Scientist: The target is a TIR domain-containing protein from Streptococcus.

Target sequence: MRLYLSKHQDRHQSLIETLDAYGIAYELVDFEQLKKEDVLEWMRLSPDCFAFLTPTCLIYKRRDNLPFSRFLDIIWDNRARSLRLPLIVDKGHVYPDVTLEDLRTFLPRELKAEKRQALKALLSV

Starting minibinder sequence: SSLRERLLELFAEYGIDEDQAEEAYRIVKEEGSKSVYEAKEALMERFPDYSVSFLSELLQIVSESQ

This is the structural model for those sequences.
């Protein structure tokens, strides 16, 4: 699993804390560490190769005569606003605009059972 | 329609010659035997200067061929 943060990484601390609490192994990629090659990888992994783009950026998809190489430059030069971050890449799947609620889908079933038992024990006391 | 027919139709719709459509077909057959990911990578490298609409449709055909 790789977690890609927006430039507002302080707003995503709860995502990091939740993944750590779940015991999920992941690589953290800060916004400053993002590479153009990462964006190209997302395009190849996604069934819809532009699913991770913001609505503002998607307007350019419909322009006549816009070459793909130029569109990629627009995406990259405006990456602070063009990309639906934070984003997870896991097991060949791309999950753009990840929320805390979305993270529950990554929780291992064994760990979910342990947390449920721990909560039941706590509430019984 | 076969994969080859879909590629020929797409390239013709965008006014791109048949020789390049045959090259795209060869790329998908050769790289697509490995994975859809590698086929898409090779196509994105080969056709970077065609329109976003063209590339989007090309990659969609590759995804649907699996």
């Amino acid at each position: 699993m790789r977690l890609y943060l927006s430039k507002h990484q302080d707003r995503h601390q709860s995502l990091i804390e939740t993944l750590d609490a779940y015991g999920i192994a992941y690589e953290l990629v800060d916004f400053e560490q993002l590479k153009k090659e990462d964006v190209l990888e997302w395009m190849r992994l996604s069934p819809d190769c532009f699913a991770f783009l913001t609505p503002t950026c998607l307007i350019y998809k419909r322009r006549d005569n816009l070459p793909f190489s130029r569109f990629l430059d627009i995406i990259w030069d405006n990456r602070a606003r063009s990309l639906r971050l934070p984003l997870i890449v896991d097991k060949g799947h791309v999950y753009p605009d990840v929320t805390l609620e979305d993270l529950r889908t990554f929780l291992p079933r064994e760990l979910k059972a342990e947390k449920r038992q721990a909560l039941k024990a706590l509430l019984s006391v | 329609s076969s994969l080859r027919e879909r590629l020929l139709e797409l390239f013709a719709e965008y006014g791109i010659d048949e020789d390049q459509a045959e090259e795209a077909y060869r790329i998908v057959k050769e790289e697509g035997s490995k994975s859809v990911y590698e086929a898409k990578e090779a196509l994105m490298e080969r056709f970077p200067d065609y329109s976003v609409s063209f590339l989007s449709e090309l990659l969609q055909i590759v995804s649907e061929s699996q």

All structures and effects here come from comparing computed predictions, and none is measured.

Is the binder's tyrosine 50 to leucine variant predicted to strengthen or weaken binding?

Colleague: Predicted to weaken it. In the starting design, loop residue Tyr50 makes a backbone-to-backbone hydrogen bond with target Phe68. Leucine could make that bond too, yet the variant has no reliable docked arrangement, so the contacts don't explain the loss. The starting design remains the current lead.

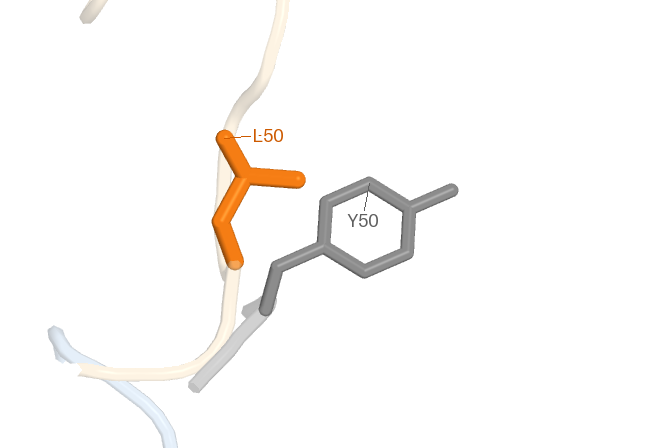
Tyrosine 50 to leucine, with the old side chain gray and the new one orange; target residues, blue in the close-ups, are too distant to appear here. These views use one predicted model apiece and draw its polar contacts as dashes; the text counts only contacts that most of the models share.

Scientist: Can you tell me whether aspartate 49 to glutamate, serine 56 to aspartate and glutamine 60 to tryptophan together damage the interface?

Colleague: Yes, binding likely suffers badly. In the current lead, loop residue Asp49 hydrogen-bonds to target Ser69, while on helix 4 Ser56 rests against target Phe50 and Gln60 grazes target Pro47. The variant cannot be placed with confidence. A charge beside that aromatic ring may be costly, but any of the three could be responsible.

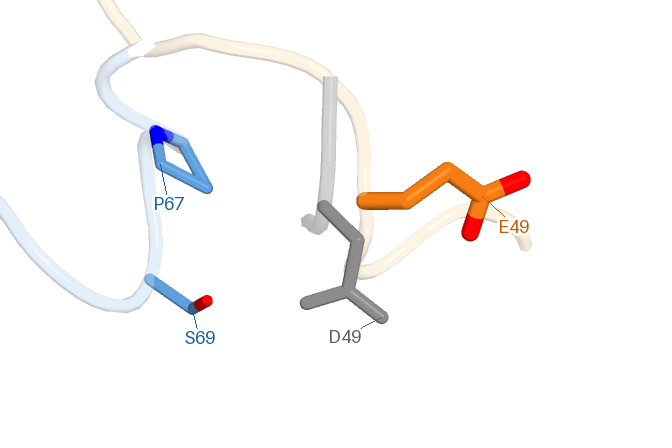
Aspartate 49 to glutamate, overlaid on the earlier design's pose, with target Pro67 and Ser69.

Scientist: Tighter or looser binding after proline 48 to serine, tyrosine 50 to leucine and glutamate 57 to arginine?

Colleague: Much tighter, by prediction, and this becomes the current lead. Pro48 hydrogen-bonds through its backbone to target Ser69, whereas Ser48 pairs with the backbones of both target Phe68 and Ser69. Serine has the amide hydrogen that proline lacks, which may help the loop fit. Leu50 keeps the backbone bond, and position 57 on helix 4 has no lasting contact either way. Binder Asp49 loses its bond to target Ser69, and binder Met44 loses contact with target Arg44. Since Leu50 alone is unfavorable, the gain presumably involves one or both companions.

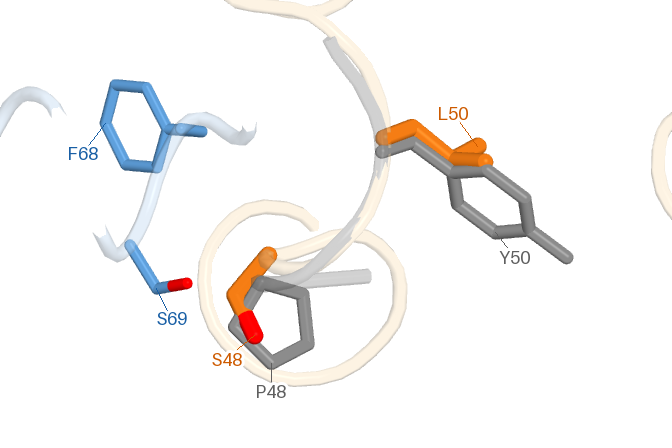
Proline 48 to serine and tyrosine 50 to leucine, with target Phe68 and Ser69.

Scientist: What's the binding outcome of serine 48 to aspartate?

Colleague: A large predicted reduction. Ser48 holds the loop against the backbone of target Phe68 and Ser69, and with aspartate no dependable pose emerges. A carboxylate may be hard to accommodate so near the target's main chain, where it could lose access to water. Ser48 stays.

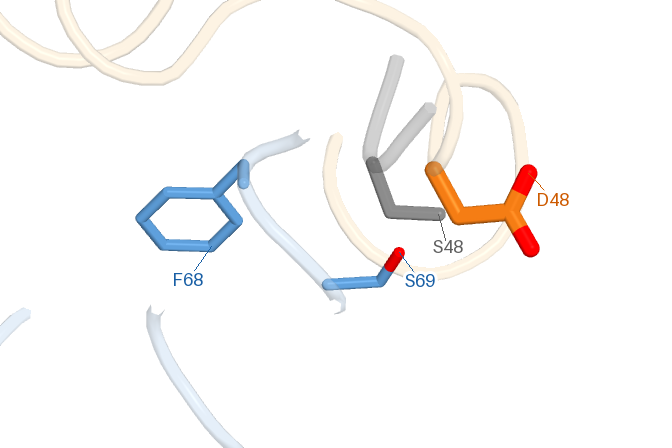
Serine 48 to aspartate, overlaid on the earlier design's pose, with target Phe68 and Ser69.

Scientist: Is a variant with lysine 40 to valine, glutamate 41 to aspartate, aspartate 49 to serine and leucine 50 to valine worse at binding than the current lead?

Colleague: Yes, it's predicted to be far worse. On helix 3, Lys40 lies against target Arg44 and hydrogen-bonds to the backbone of target Arg44 and Ser46, while Glu41 forms a salt bridge with that arginine. In the loop, Asp49 brushes target Pro67 and Leu50 bonds to target Phe68. Valine cannot supply lysine's side-chain hydrogen bonds, but with four substitutions and an uncertain pose, that is only one possible cause.

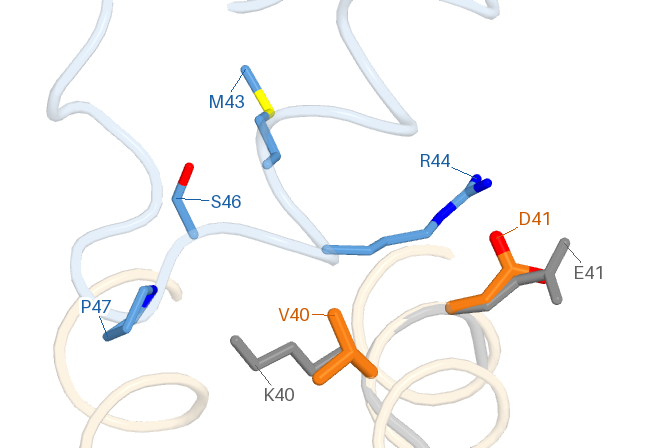
Lysine 40 to valine and glutamate 41 to aspartate, overlaid on the earlier design's pose, with target Met43, Arg44, Ser46 and Pro47.

Scientist: Could tyrosine 37 to glutamate, glutamate 41 to aspartate, leucine 50 to tyrosine and arginine 57 to glutamate boost binding?

Colleague: No, they likely reduce it. Tyr37, on helix 3, lies across target Glu41, Arg44 and Leu45 and hydrogen-bonds to the arginine. Glu37 loses that bond and the contact with target Glu41, whose charge may repel it. Binder Asp41 preserves the salt bridge, Tyr50 keeps the backbone bond, position 57 stays clear of the target, and binder Met44 regains target Arg44. The losses are at position 37, though this variant doesn't isolate it.

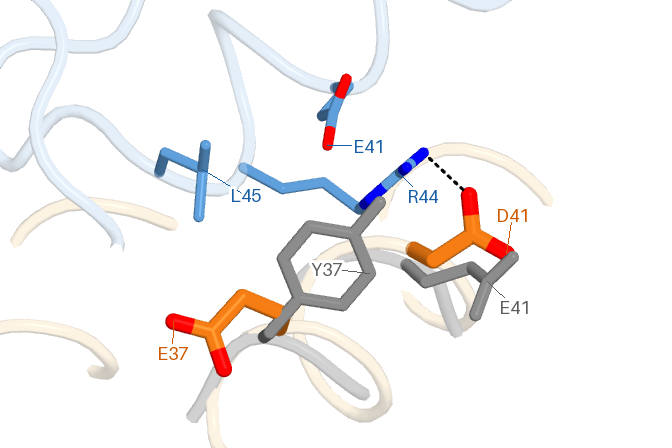
Tyrosine 37 to glutamate and glutamate 41 to aspartate, with target Glu41, Arg44 and Leu45.

Scientist: Is serine 63 to glutamate predicted to strengthen or weaken binding?

Colleague: Predicted to strengthen it. Ser63, on helix 4, only just reaches target Ser46 and Pro47, while Glu63 settles against Pro47. The longer side chain probably covers the proline ring while leaving its charged tip in water. The current lead now carries Glu63.

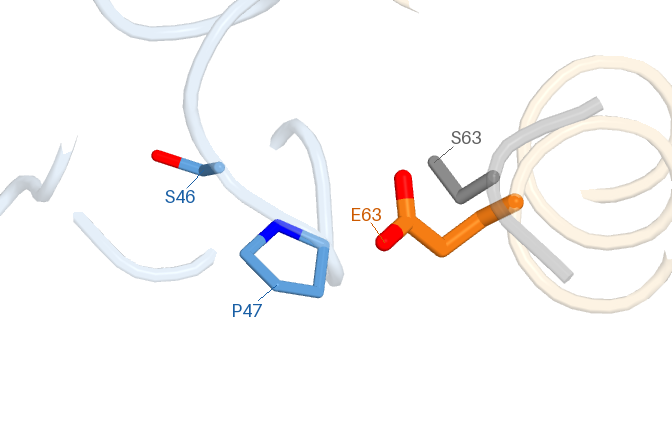
Serine 63 to glutamate, with target Ser46 and Pro47.

Scientist: Do glutamate 41 to leucine, serine 48 to aspartate, leucine 50 to glutamine and valine 52 to threonine damage the interface?

Colleague: Yes, binding likely suffers greatly. Leu41 still touches target Arg44 but cannot form the salt bridge. Asp48 and Gln50 retain their backbone bonds, although Asp48 is already unfavorable alone. Val52, on helix 4, nestles among target Phe50, Lys61, Leu66 and Phe71. Thr52 keeps the backbone pairing with Leu66 and adds a hydrogen bond there, but stops packing against it. The extra bond may be poor compensation for a lost salt bridge and a hydroxyl in an oily pocket.

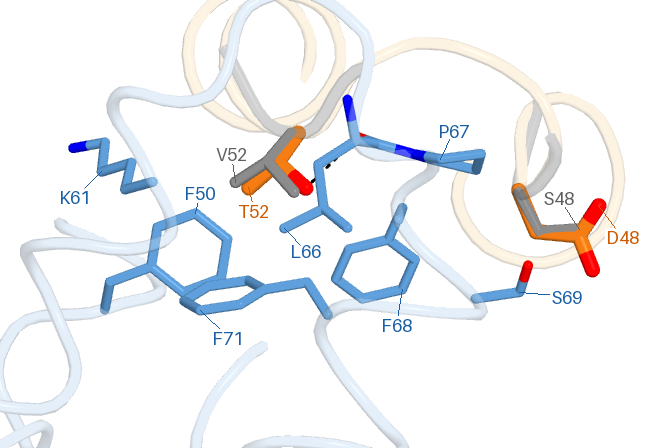
Valine 52 to threonine and serine 48 to aspartate, with target Phe50, Lys61, Leu66, Pro67, Phe68, Ser69 and Phe71.

Scientist: Tighter or looser after tyrosine 37 to phenylalanine, glutamate 41 to phenylalanine, valine 52 to phenylalanine and glutamate 63 to tryptophan?

Colleague: Far looser in the prediction, with no trustworthy placement. The first two remove the hydroxyl and carboxylate that suit target Arg44. The others put large rings where Val52 fills its pocket and Glu63 meets target Pro47. Lost polar bonds and crowding are both plausible.

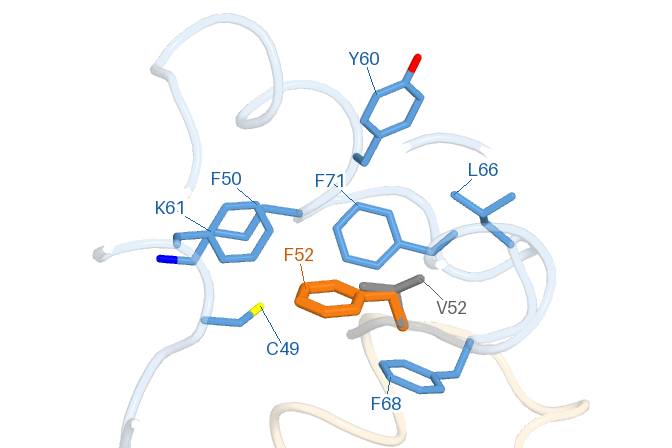
Valine 52 to phenylalanine, with target residues including Phe50, Tyr60, Leu66, Phe68 and Phe71.

Scientist: What's the binding outcome of leucine 55 to tryptophan?

Colleague: A steep predicted reduction. Both residues press on target Phe68 from helix 4, but with tryptophan, binder Ser48 loses its backbone bond to that same residue. The bulky ring probably pushes the loop out of position, so Leu55 stays.

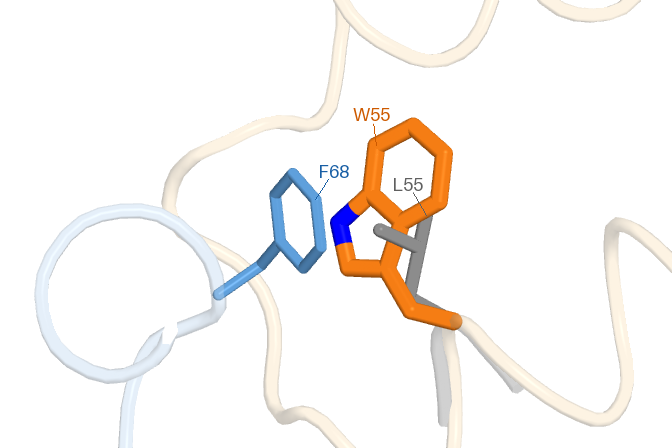
Leucine 55 to tryptophan, with target Phe68.

Scientist: Is the glutamate 63 to leucine variant worse at binding than the current lead?

Colleague: Yes, much worse as modelled. Leucine still lies against target Pro47, and binder Lys40 gains a bond to the backbone of target Met43. However, binder Tyr37 loses its hydrogen bond to target Arg44, and binder Leu59 leaves target Cys49. Covering the proline is apparently not enough, and glutamate's polar tip may help set how the binder sits.

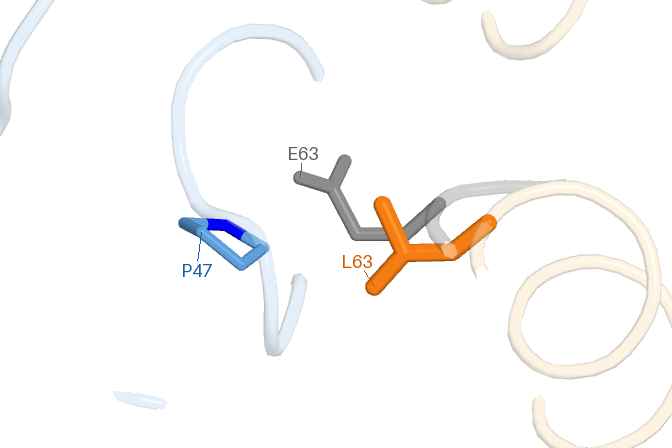
Glutamate 63 to leucine, with target Pro47.

Scientist: Could tyrosine 37 to tryptophan, methionine 44 to glutamine and glutamine 60 to leucine boost binding?

Colleague: No, they likely reduce it sharply, and the docking becomes uncertain. Trp37 replaces the tyrosine that bonds to target Arg44, and Leu60 alters a marginal contact with target Pro47. Met44, on helix 3, lies against target Met43, Arg44 and Phe68, a largely nonpolar patch that may suit glutamine poorly. Their separate effects are unknown.

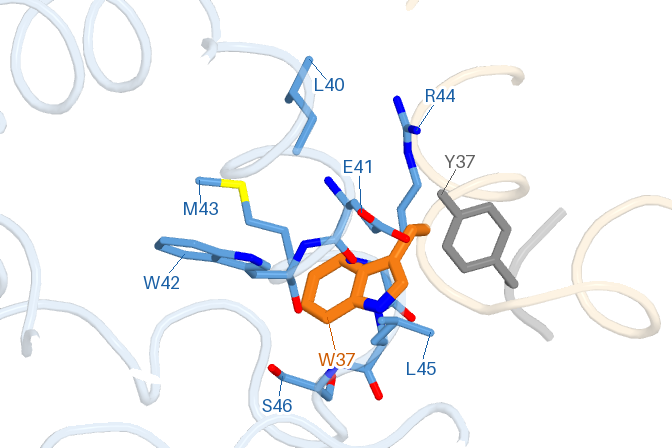
Tyrosine 37 to tryptophan, overlaid on the earlier design's pose, with target residues Leu40 through Ser46.

Scientist: Are tyrosine 37 to histidine, glutamate 41 to lysine, valine 52 to isoleucine and leucine 55 to alanine predicted to strengthen or weaken binding?

Colleague: Predicted to weaken it greatly, leaving no convincing pose. Near target Arg44, histidine has less reach than tyrosine, and lysine swaps a salt-bridge partner for a like charge. Isoleucine adds bulk in Val52's pocket, while alanine removes most of the side chain covering target Phe68. Any of these could contribute.

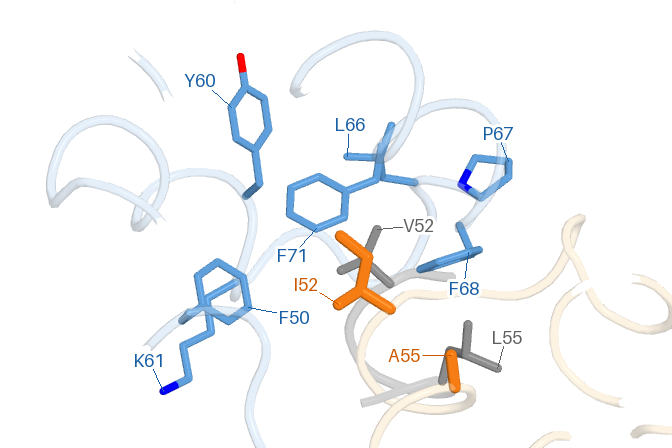
Valine 52 to isoleucine and leucine 55 to alanine, with target residues including Phe50, Leu66, Phe68 and Phe71.

Scientist: Can you tell me whether alanine 24 to isoleucine, methionine 44 to isoleucine, aspartate 49 to glycine and leucine 55 to methionine damage the interface?

Colleague: No, they likely benefit binding, and all four join the current lead. Position 24, on helix 2, makes no persistent target contact, and Gly49 only skims target Pro67. Ile44 gives up target Met43 and Arg44 but keeps Phe68, as does Met55. Binder Ser48 now packs against target Phe68 and Ser69, and Val52 also reaches Phe68, though Val52 loses target Lys61 and binder Leu59 loses target Cys49. A closer fit around Phe68 may explain the gain, but no single substitution can be credited.

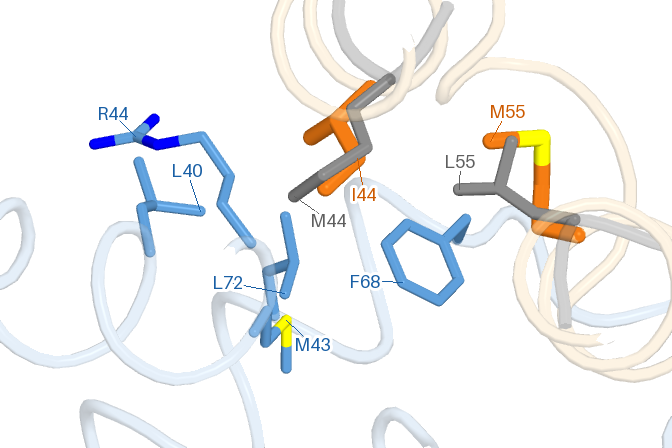
Methionine 44 to isoleucine and leucine 55 to methionine, with target Leu40, Met43, Arg44, Phe68 and Leu72.

Scientist: Tighter or looser after tyrosine 14 to glutamine, serine 51 to aspartate, serine 53 to alanine and glutamate 63 to alanine?

Colleague: Looser, by prediction. Ser53, on helix 4, touches target Arg62 and hydrogen-bonds to target Asp64 and the backbone of target Arg63, and Ala53 keeps none of this. Loop residue Ser51 rests on target Asp64, whereas Asp51, perhaps repelled, only brushes target Asn65 through Phe68. Gln14, on helix 1, loses a faint contact with target Asp64, and Ala63 still meets target Pro47. Contacts return with target Met43, Lys61 and Cys49, but seemingly don't make up for releasing the Asp64 loop.

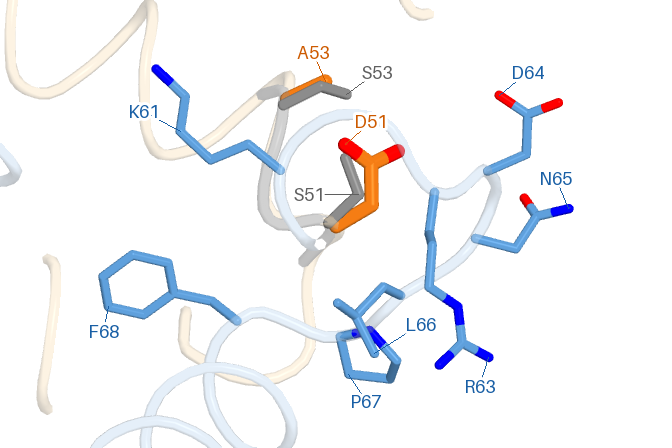
Serine 51 to aspartate and serine 53 to alanine, with target Lys61 and Arg63 through Phe68.

Scientist: What's the binding outcome of isoleucine 44 to leucine, valine 52 to alanine and serine 53 to aspartate?

Colleague: A large predicted reduction. Leu44 still contacts target Phe68. Val52 touches target Phe50, Tyr60, Leu66, Phe68 and Phe71, but Ala52 keeps only Phe71 and the backbone bond to Leu66. Asp53 trades serine's hydrogen bonds for a salt bridge with target Lys61. Binder Ser48 and Ser51 also lose packing, while Lys40, Ser56 and Leu59 gain contacts. An underfilled pocket and a loosened target loop probably outweigh those gains.

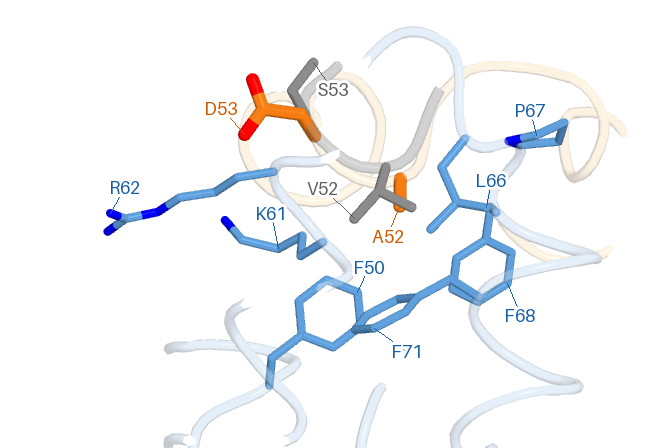
Valine 52 to alanine and serine 53 to aspartate, with target residues including Phe50, Lys61, Arg62, Leu66 and Phe71.

Scientist: Which design is best overall?

Colleague: The current lead, which has a confidently modelled interface and is predicted to bind far better than the start. It carries Ile24, Ile44, Ser48, Gly49, Leu50, Met55, Arg57 and Glu63.

Final sequence: SSLRERLLELFAEYGIDEDQAEEIYRIVKEEGSKSVYEAKEALIERFSGLSVSFMSRLLQIVEESQ

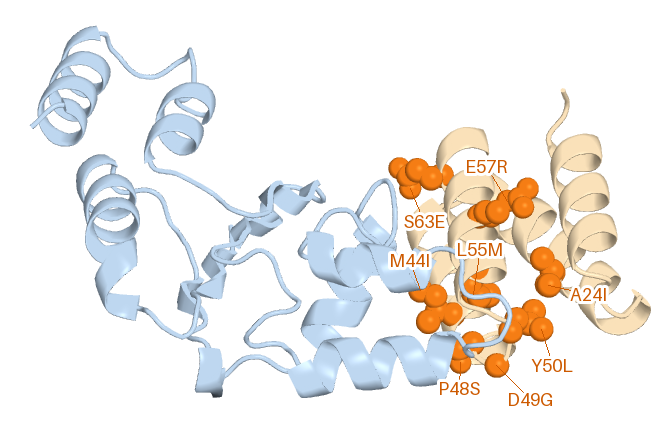
The final complex, with the target pale blue, the binder pale orange and side chains that differ from the start as orange spheres.

Scientist: What does this target want from a binder?

Colleague: The predictions favor moderately sized nonpolar side chains around target Phe68, such as binder Ile44 and Met55, with Val52 filling the neighboring aromatic pocket. They favor a loop that pairs with the backbone of target Phe68 and Ser69, using a small, uncharged residue at binder position 48.

Around that core, the favored designs use binder Tyr37, Lys40 and an acidic residue at 41 to engage target Arg44. Binder Ser51 and Ser53 hold the target's Asp64 loop, Ser56 meets target Phe50, and Glu63 covers target Pro47.

The clearest things to avoid in the binder are aspartate at 48, tryptophan at 55 and leucine at 63, each predicted to be very costly alone. Replacing Tyr37, Val52 or Ser53 also looks unfavorable, though that evidence comes only from combined substitutions.